The starting design is an antibody Fv, modelled against a patch of helices and loops on an archaeal VWFA domain-containing protein. Every structure and binding outcome here is a computational prediction, and none comes from an assay.

Target: MEGIEKVSIGGKTPLSSALYNLILLARRERLRDRSLRIRAFLITDGKANVPLYGDIKDEIIRLGREIRRSNIELTIYDTRTSEIDPGISYIPLLSEAAGAKVYKV

Starting design: VH: QVQLVQSGAEVKKPGSSVKVSCKASGGIIRLYYISWVRQAPGQGLEWMGSIDLEDGKTNYAQKFQGRVTITADESTSTAYMELSSLRSEDTAVYYCARTDIGGKTHWGQGTLVTVSS VL: DIQMTQSPSSVSASVGDRVTITCRASQGISISVNWYQQKPGKAPKLLIYANSNLASGVPSRFSGSGSGTDFTLTISSLQPEDFATYYCQQNRYPPTFGQGTKVEIK

In silico complex, binder last:
Amino acid sequence: MEGIEKVSIGGKTPLSSALYNLILLARRERLRDRSLRIRAFLITDGKANVPLYGDIKDEIIRLGREIRRSNIELTIYDTRTSEIDPGISYIPLLSEAAGAKVYKV
Amino acid sequence: QVQLVQSGAEVKKPGSSVKVSCKASGGIIRLYYISWVRQAPGQGLEWMGSIDLEDGKTNYAQKFQGRVTITADESTSTAYMELSSLRSEDTAVYYCARTDIGGKTHWGQGTLVTVSS
Amino acid sequence: DIQMTQSPSSVSASVGDRVTITCRASQGISISVNWYQQKPGKAPKLLIYANSNLASGVPSRFSGSGSGTDFTLTISSLQPEDFATYYCQQNRYPPTFGQGTKVEIK
């Protein structure tokens, strides 16, 4: 049995919160069906804005590792609109930590 | 479900120490911190320190550095806060708070510590 | 350390009024702000996390807005059960609280 979940980041929902909620959802669904395969699709520009205990990079690494540890197949759709977007994107860091595939939109 | 349950109220003499426990249930232990926050009567909230349960690292507010020790026991999901050299102005309600990555915070019920001679 | 300056210190308002409470951070904190409600003798209750997200079970009359250094909690139509003290908190390290705003209902 296979679950597909779309996670959209923008506006009011921080990236860290969305990733954390994904991990919690996966855990709850696997209590009901331990063999469940979970695929998640994240649409984001990769900006993060709620660091806990100082270092947003550490936060993203921890979340990515937990996604990997949870056997969640994560695919990221990068919504950055131009090559000259000055904001820091954490998509590369998240992709490496979680083993996620990344596609530009 | 996240639940934080603290140990009961205590009455202490000046110069002694108090150790308050906070048992957290639920959550993903590698993805949250436990903080201790106190509130003196009629006063606001004051952060005392925190512990990161992934690696056991602690950070303390400078006001409490040297008097506060925060520890945790992962096997029981319990954090502890010990405050030494108690004074009457340490009379307060002491809260534990769990902050998950992403910013959601869950509070214990509070523990009244009364310091009186 | 990041200071949170909360205002006003108190407000007296009638049921149905719009109430706004502001917090100013001493440096940019993006949206790393929580808002809490505390009633006498009770632990603080999370209302809003990450500036604008309602915690579970919180009525929609509560909202948060702002970014950077200036943040606002709004109660769109004050109810009798909203009599409480409200605190902002920044989530960067080390976390710090505003001084609190006591909301009194006339």

HC and LC mark the binder's heavy and light chains, each numbered sequentially rather than by an antibody scheme.

The heavy chain makes most of the contacts. HC I28 lies against target I23, L24, R27 and E66, while HC L31 nestles among target Y20, R62, L63 and E66. Salt bridges join HC R30 to target E66 and HC D52 to target R62. HC R98 and D100 hydrogen-bond to target Y20, and HC I101 rests on target E59 and L63. Over the loops, HC Y33 and LC Y93 meet target Y53, LC I31 meets target N49 and V50, and LC A50 meets target P14.

Round 1 combines LC S32Y and LC S52E. LC S32, in CDR-L1, grazes target V50 and P51, while LC S52, in CDR-L2, has no lasting contact. Following these edits, predicted binding is reduced, so the starting design remains the running best. The variant cannot be placed reliably on the target, leaving it unclear whether the added bulk or the added charge is at fault.

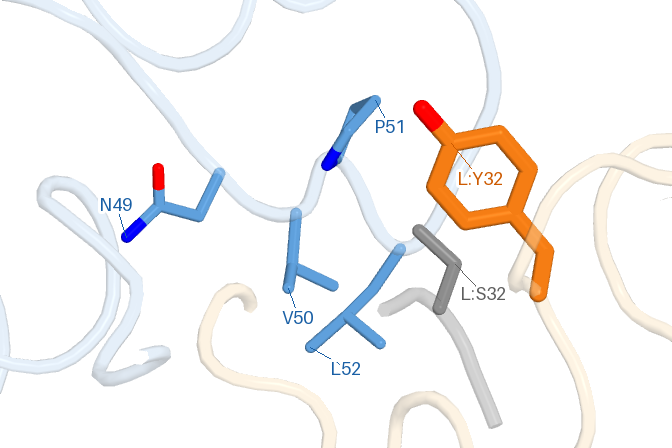
LC S32Y beside target V50 and P51, with the old side chain in gray, the new one in orange and target residues in blue. Dashes in these pictures mark polar contacts in a single prediction; a bond that most other predictions lack is treated as absent in the text.

Round 2 tries HC Y33W in CDR-H1 and LC N53D in CDR-L2. HC Y33 leans on target Y53, and LC N53 brushes target K12, T13 and P14. With both edits in place, the binder is predicted to bind about as before, and neither is kept. The tryptophan still leans on target Y53, while the aspartate finds no stable partner. One aromatic ring probably just stands in for another.

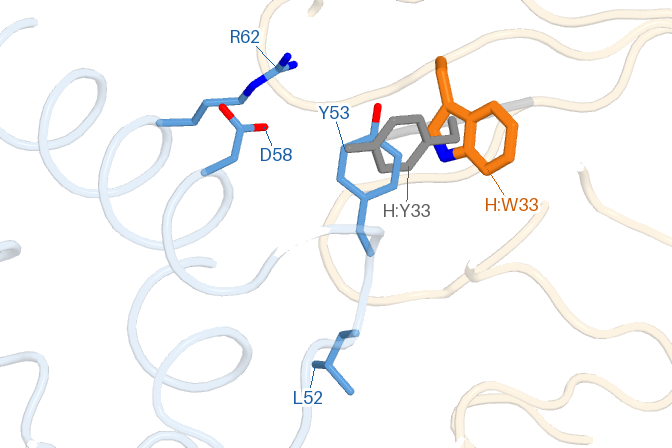
HC Y33W with target L52, Y53, D58 and R62.

Round 3 pairs HC Y33L with LC R92I, replacing that same ring against target Y53 and a CDR-L3 arginine that only just reaches target P51. This variant is predicted to bind less tightly than the running best and is dropped. No dependable pose emerges, so the contacts offer no explanation and neither edit can be singled out.

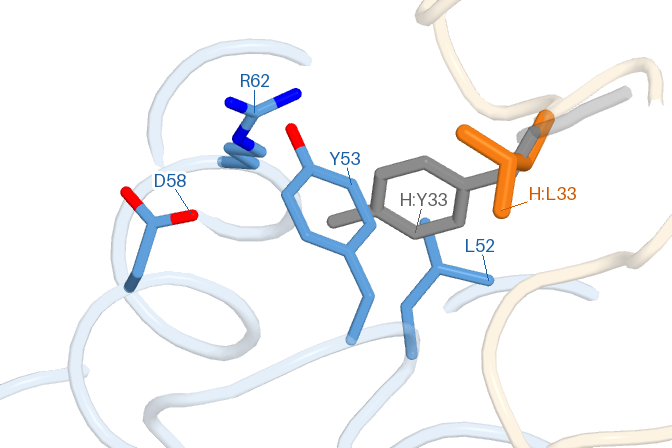
HC Y33L near target Y53 and R62.

Round 4 makes one edit, LC A50F, where the CDR-L2 alanine sits against target P14. Versus the running best, it binds about equally well in the prediction, so alanine stays. The phenylalanine keeps target P14 and also reaches target V50. There seems to be room for a ring here, but the extra contact brings no clear benefit.

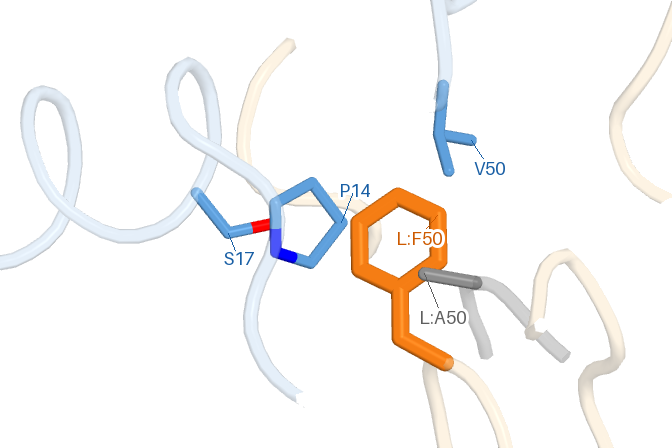
LC A50F with target P14, S17 and V50.

Round 5 tries HC Y33V and HC D100E. HC Y33 contacts target Y53, and HC D100, in CDR-H3, both touches and hydrogen-bonds to target Y20. Following these edits, computed binding is essentially unaltered, and the running best stands. Valine and glutamate each preserve the contacts of the residue they replace. That suggests HC position 33 need not be aromatic, at least in this pairing.

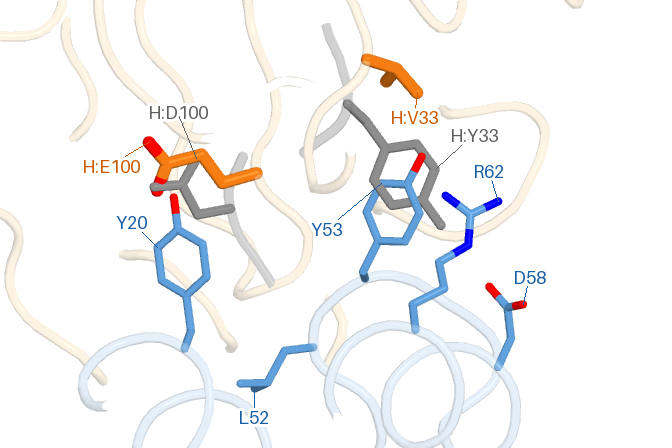
HC D100E and HC Y33V with target Y20, Y53 and R62.

Round 6 changes CDR-H3 with HC T99M and HC G102L. The threonine has no consistent contact, and the glycine skims target S16 and S17. Once these edits are made, the binder is expected to bind much as before, so they are set aside. The methionine reaches target Y53, the leucine lies on target S17 and Y20, and HC I101 also picks up target Y20. The cost of fitting larger side chains may offset the added contact.

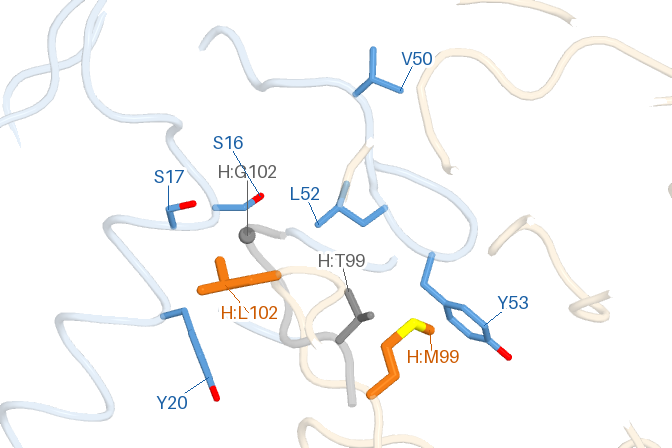
HC G102L and HC T99M with target S17, Y20 and Y53.

Round 7 combines LC I31G in CDR-L1 with LC Y49L in the framework. The isoleucine presses on target N49 and V50, and the tyrosine grazes target S17. This variant is predicted to bind more tightly than the running best, and both edits carry forward. The new contacts are faint, with the glycine near target G54 and the leucine near target L52, but the HC R30 backbone gains a hydrogen bond to target R62. Trimming bulk from the light chain may let the Fv settle differently, though the two edits' shares cannot be separated.

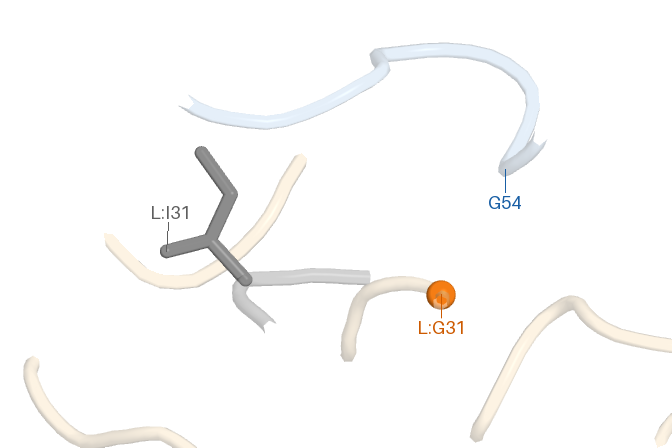
LC I31G near target G54, with the old binder laid onto the new pose.

Round 8 tests LC N53Y alone. In the running best, this asparagine makes only glancing contact with target L52. Against that design, LC N53Y is predicted to bind better, and it is kept. The tyrosine lies against target P14. Aromatic faces pair well with proline rings, which is a likely reason for the gain.

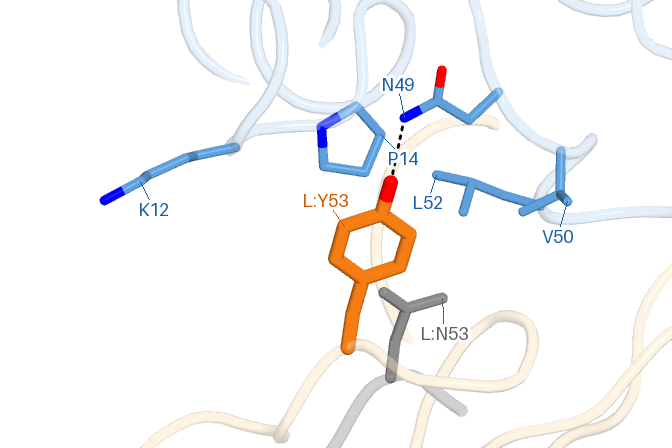
LC N53Y with target K12, P14 and L52.

Round 9 tries HC L31Y with LC Y53F. HC L31, in CDR-H1, sits among target Y20, R62, L63 and E66, and LC Y53 covers target P14. Following these edits, predicted binding is sharply reduced, and both are discarded. There is no trustworthy pose to inspect. Phenylalanine retains the ring, so crowding by tyrosine at HC position 31 is the more natural suspect, but this pair cannot prove it.

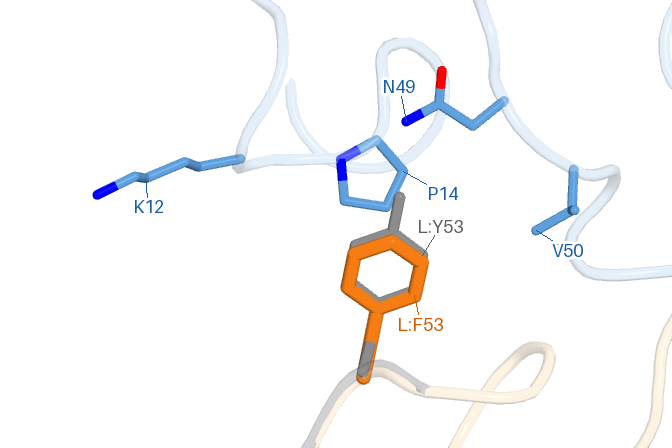
LC Y53F near target P14, with the variant laid onto the earlier design's pose.

Round 10 introduces HC I101P in CDR-H3, where the isoleucine now contacts target E59 and R62. Once proline is adopted, the binder is predicted to bind more tightly, and this becomes the running best. The proline fits against target Y20, E59 and L63. Elsewhere, HC S35 and framework HC W47 gain hydrogen bonds to target Y53, and the tryptophan also presses against it. The backbone hydrogen bonds from HC R30 to target R62 and from HC G102 to target S17 disappear, as does the contact of LC L49 with target L52. Proline restricts the backbone, and may favor a loop shape that seats target Y53 better against the heavy chain.

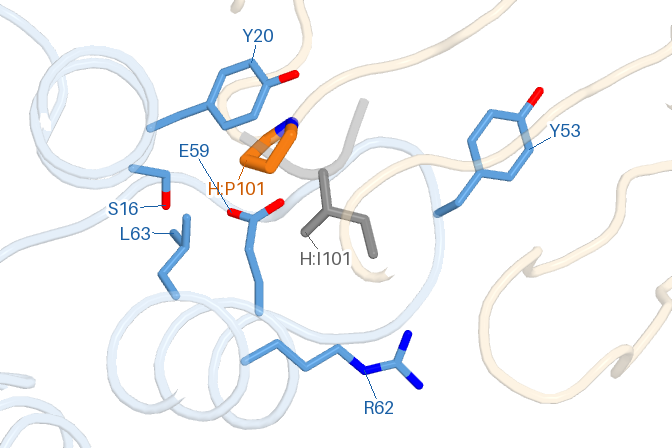
HC I101P with target Y20, Y53, E59, R62 and L63.

Round 11 combines HC P101I with HC G103A. The proline touches target Y20, E59 and L63, while the nearby glycine has no regular partner. This variant is predicted to bind far less tightly than the running best and is not kept. The pose shifts, the isoleucine returns to target E59 and R62, and the alanine meets target Y20. The contacts lost in round 10 come back, while the hydrogen bonds from HC S35 and W47 to target Y53 vanish. This supports the value of the proline arrangement, although the alanine may add a cost of its own.

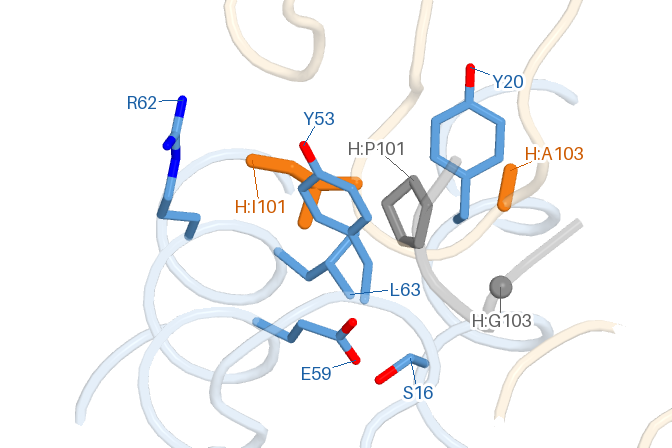
HC P101I and HC G103A with target Y20, E59, R62 and L63.

Round 12 tries HC S35D and LC Y53W. HC S35, in CDR-H1, touches and hydrogen-bonds to target Y53, while LC Y53 rests on target P14. Versus the running best, the pair is computed to bind far worse, so it is dropped. The contacts explain little: the aspartate keeps the serine's interactions and the tryptophan spreads over target K12, T13 and P14, though HC S50 loses touch with target Y53. Partly burying a charge could be costly, but the larger ring could also be responsible.

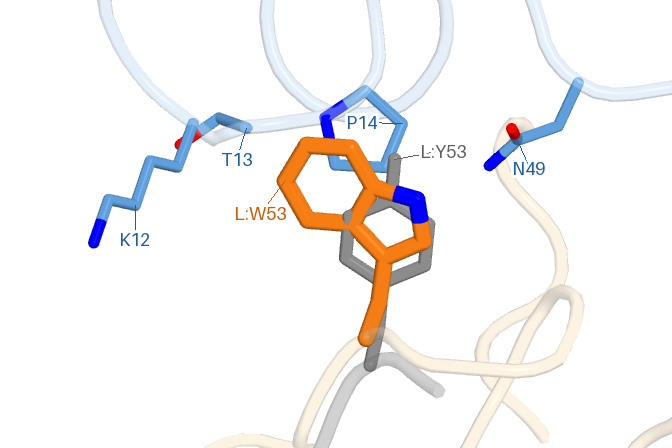
LC Y53W with target K12, T13, P14 and N49.

Round 13 makes HC S35M and HC P101M, replacing the serine bonded to target Y53 and the proline against target Y20, E59 and L63. Following these edits, modelled binding is greatly reduced, and the running best is unchanged. HC M35 makes no lasting contact, while HC M101 touches target Y53, E59, R62 and L63. Hydrogen bonds form from the HC G102 backbone to target S17 and from LC Y53 to target N49. However, HC W47 lets go of target Y53, and HC D55 loses its salt bridge to target R62. The new contacts apparently cannot make up for those losses.

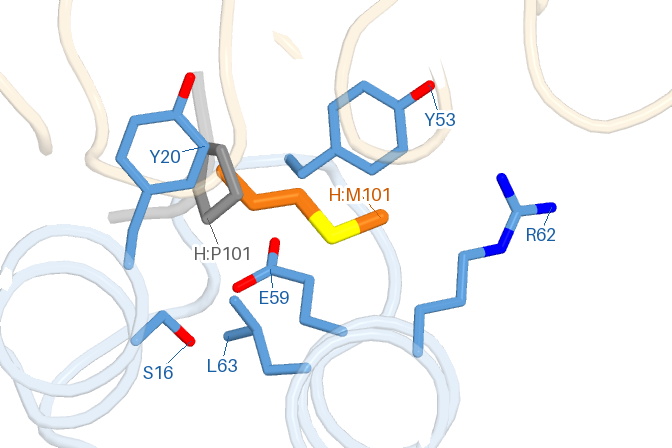
HC P101M among target Y20, Y53, E59, R62 and L63.

Round 14 tests HC L31K alone, at the leucine surrounded by target Y20, R62, L63 and E66. With lysine there, the binder is predicted to bind far more loosely, so leucine stays. No reliable pose is found. Target E66 might look like a partner for lysine, but the leucine probably occupies a largely nonpolar niche, where a positive charge would be poorly solvated and close to target R62.

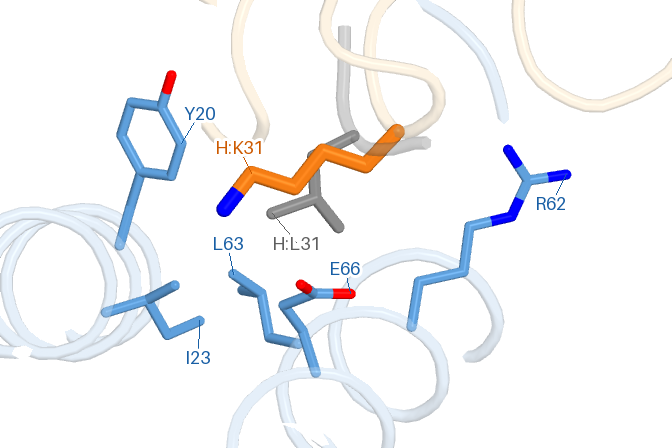
HC L31K with target Y20, R62, L63 and E66, the variant laid onto the earlier design's pose.

Round 15 combines HC Y33F and HC T99Y. HC Y33 leans on target Y53, and HC T99 by now contacts target L52 and Y53. This variant is expected to bind less tightly than the running best, and neither edit is retained. HC Y99 keeps the threonine's partners, but HC F33 only grazes target R62. Target Y53 loses its hydrogen bond with HC S35 and its packing against HC W47, and HC E54 no longer presses on target R62. Either edit, or both, may disturb how target Y53 is seated.

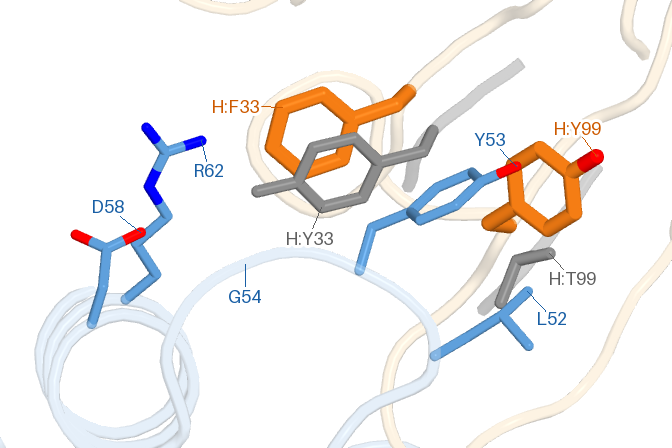
HC T99Y and HC Y33F with target L52, Y53 and R62.

Round 16 tries HC G102K and LC Y53D. The glycine lightly touches target S16, S17 and E59, and the tyrosine lies on target P14. Versus the running best, this pair is predicted to bind far worse and is rejected. The variant has no convincing pose. Losing the ring on target P14 plausibly hurts, given round 8, but the lysine's share is unknown.

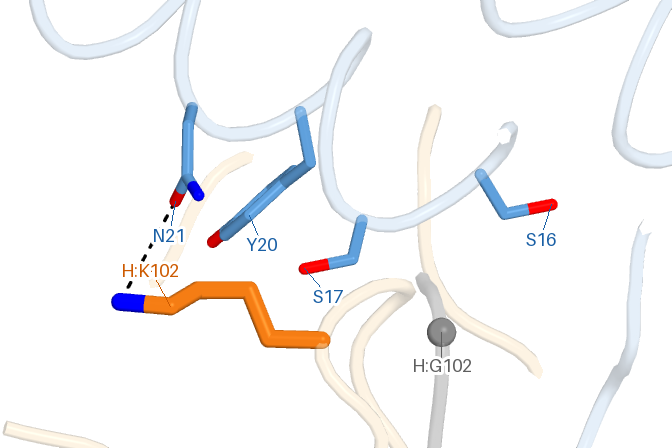
HC G102K near target S16, S17, Y20 and N21.

The best design overall is the one from round 10, carrying LC I31G, LC Y49L, LC N53Y and HC I101P. It is predicted to bind far better than the start, with moderate confidence in the modelled interface.

Final design: VH: QVQLVQSGAEVKKPGSSVKVSCKASGGIIRLYYISWVRQAPGQGLEWMGSIDLEDGKTNYAQKFQGRVTITADESTSTAYMELSSLRSEDTAVYYCARTDPGGKTHWGQGTLVTVSS VL: DIQMTQSPSSVSASVGDRVTITCRASQGISGSVNWYQQKPGKAPKLLILANSYLASGVPSRFSGSGSGTDFTLTISSLQPEDFATYYCQQNRYPPTFGQGTKVEIK

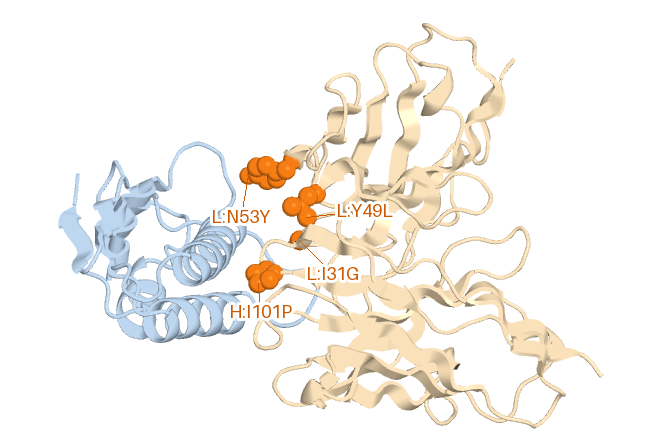
The whole final complex, with the target in pale blue, the binder in pale orange and side chains that differ from the start as orange spheres.

On the target's helices, the predictions favor nonpolar side chains of modest size: leucine at HC 31 and proline at HC 101, both against target Y20 and L63. HC I28 extends that patch, and salt bridges run from HC D52, E54 and D55 to target R62 and from HC R30 to target E66, although none of these five positions is tested by an edit.

On the loops, they favor holding target Y53 with hydrogen bonds from a small, neutral HC S35 and from HC W47, with HC Y33, S50 and T99 and LC P95 around it. They also favor tyrosine at LC 53 against target P14, and the smaller pair of glycine at LC 31 and leucine at LC 49.

The clearest thing to avoid is lysine at HC 31. On the less direct evidence of paired edits, the predictions also discourage tyrosine there, replacing HC P101 or LC Y53, and adding charge or bulk at HC 35. Larger side chains that simply touch more of the target, as at LC 50, bring no clear predicted gain.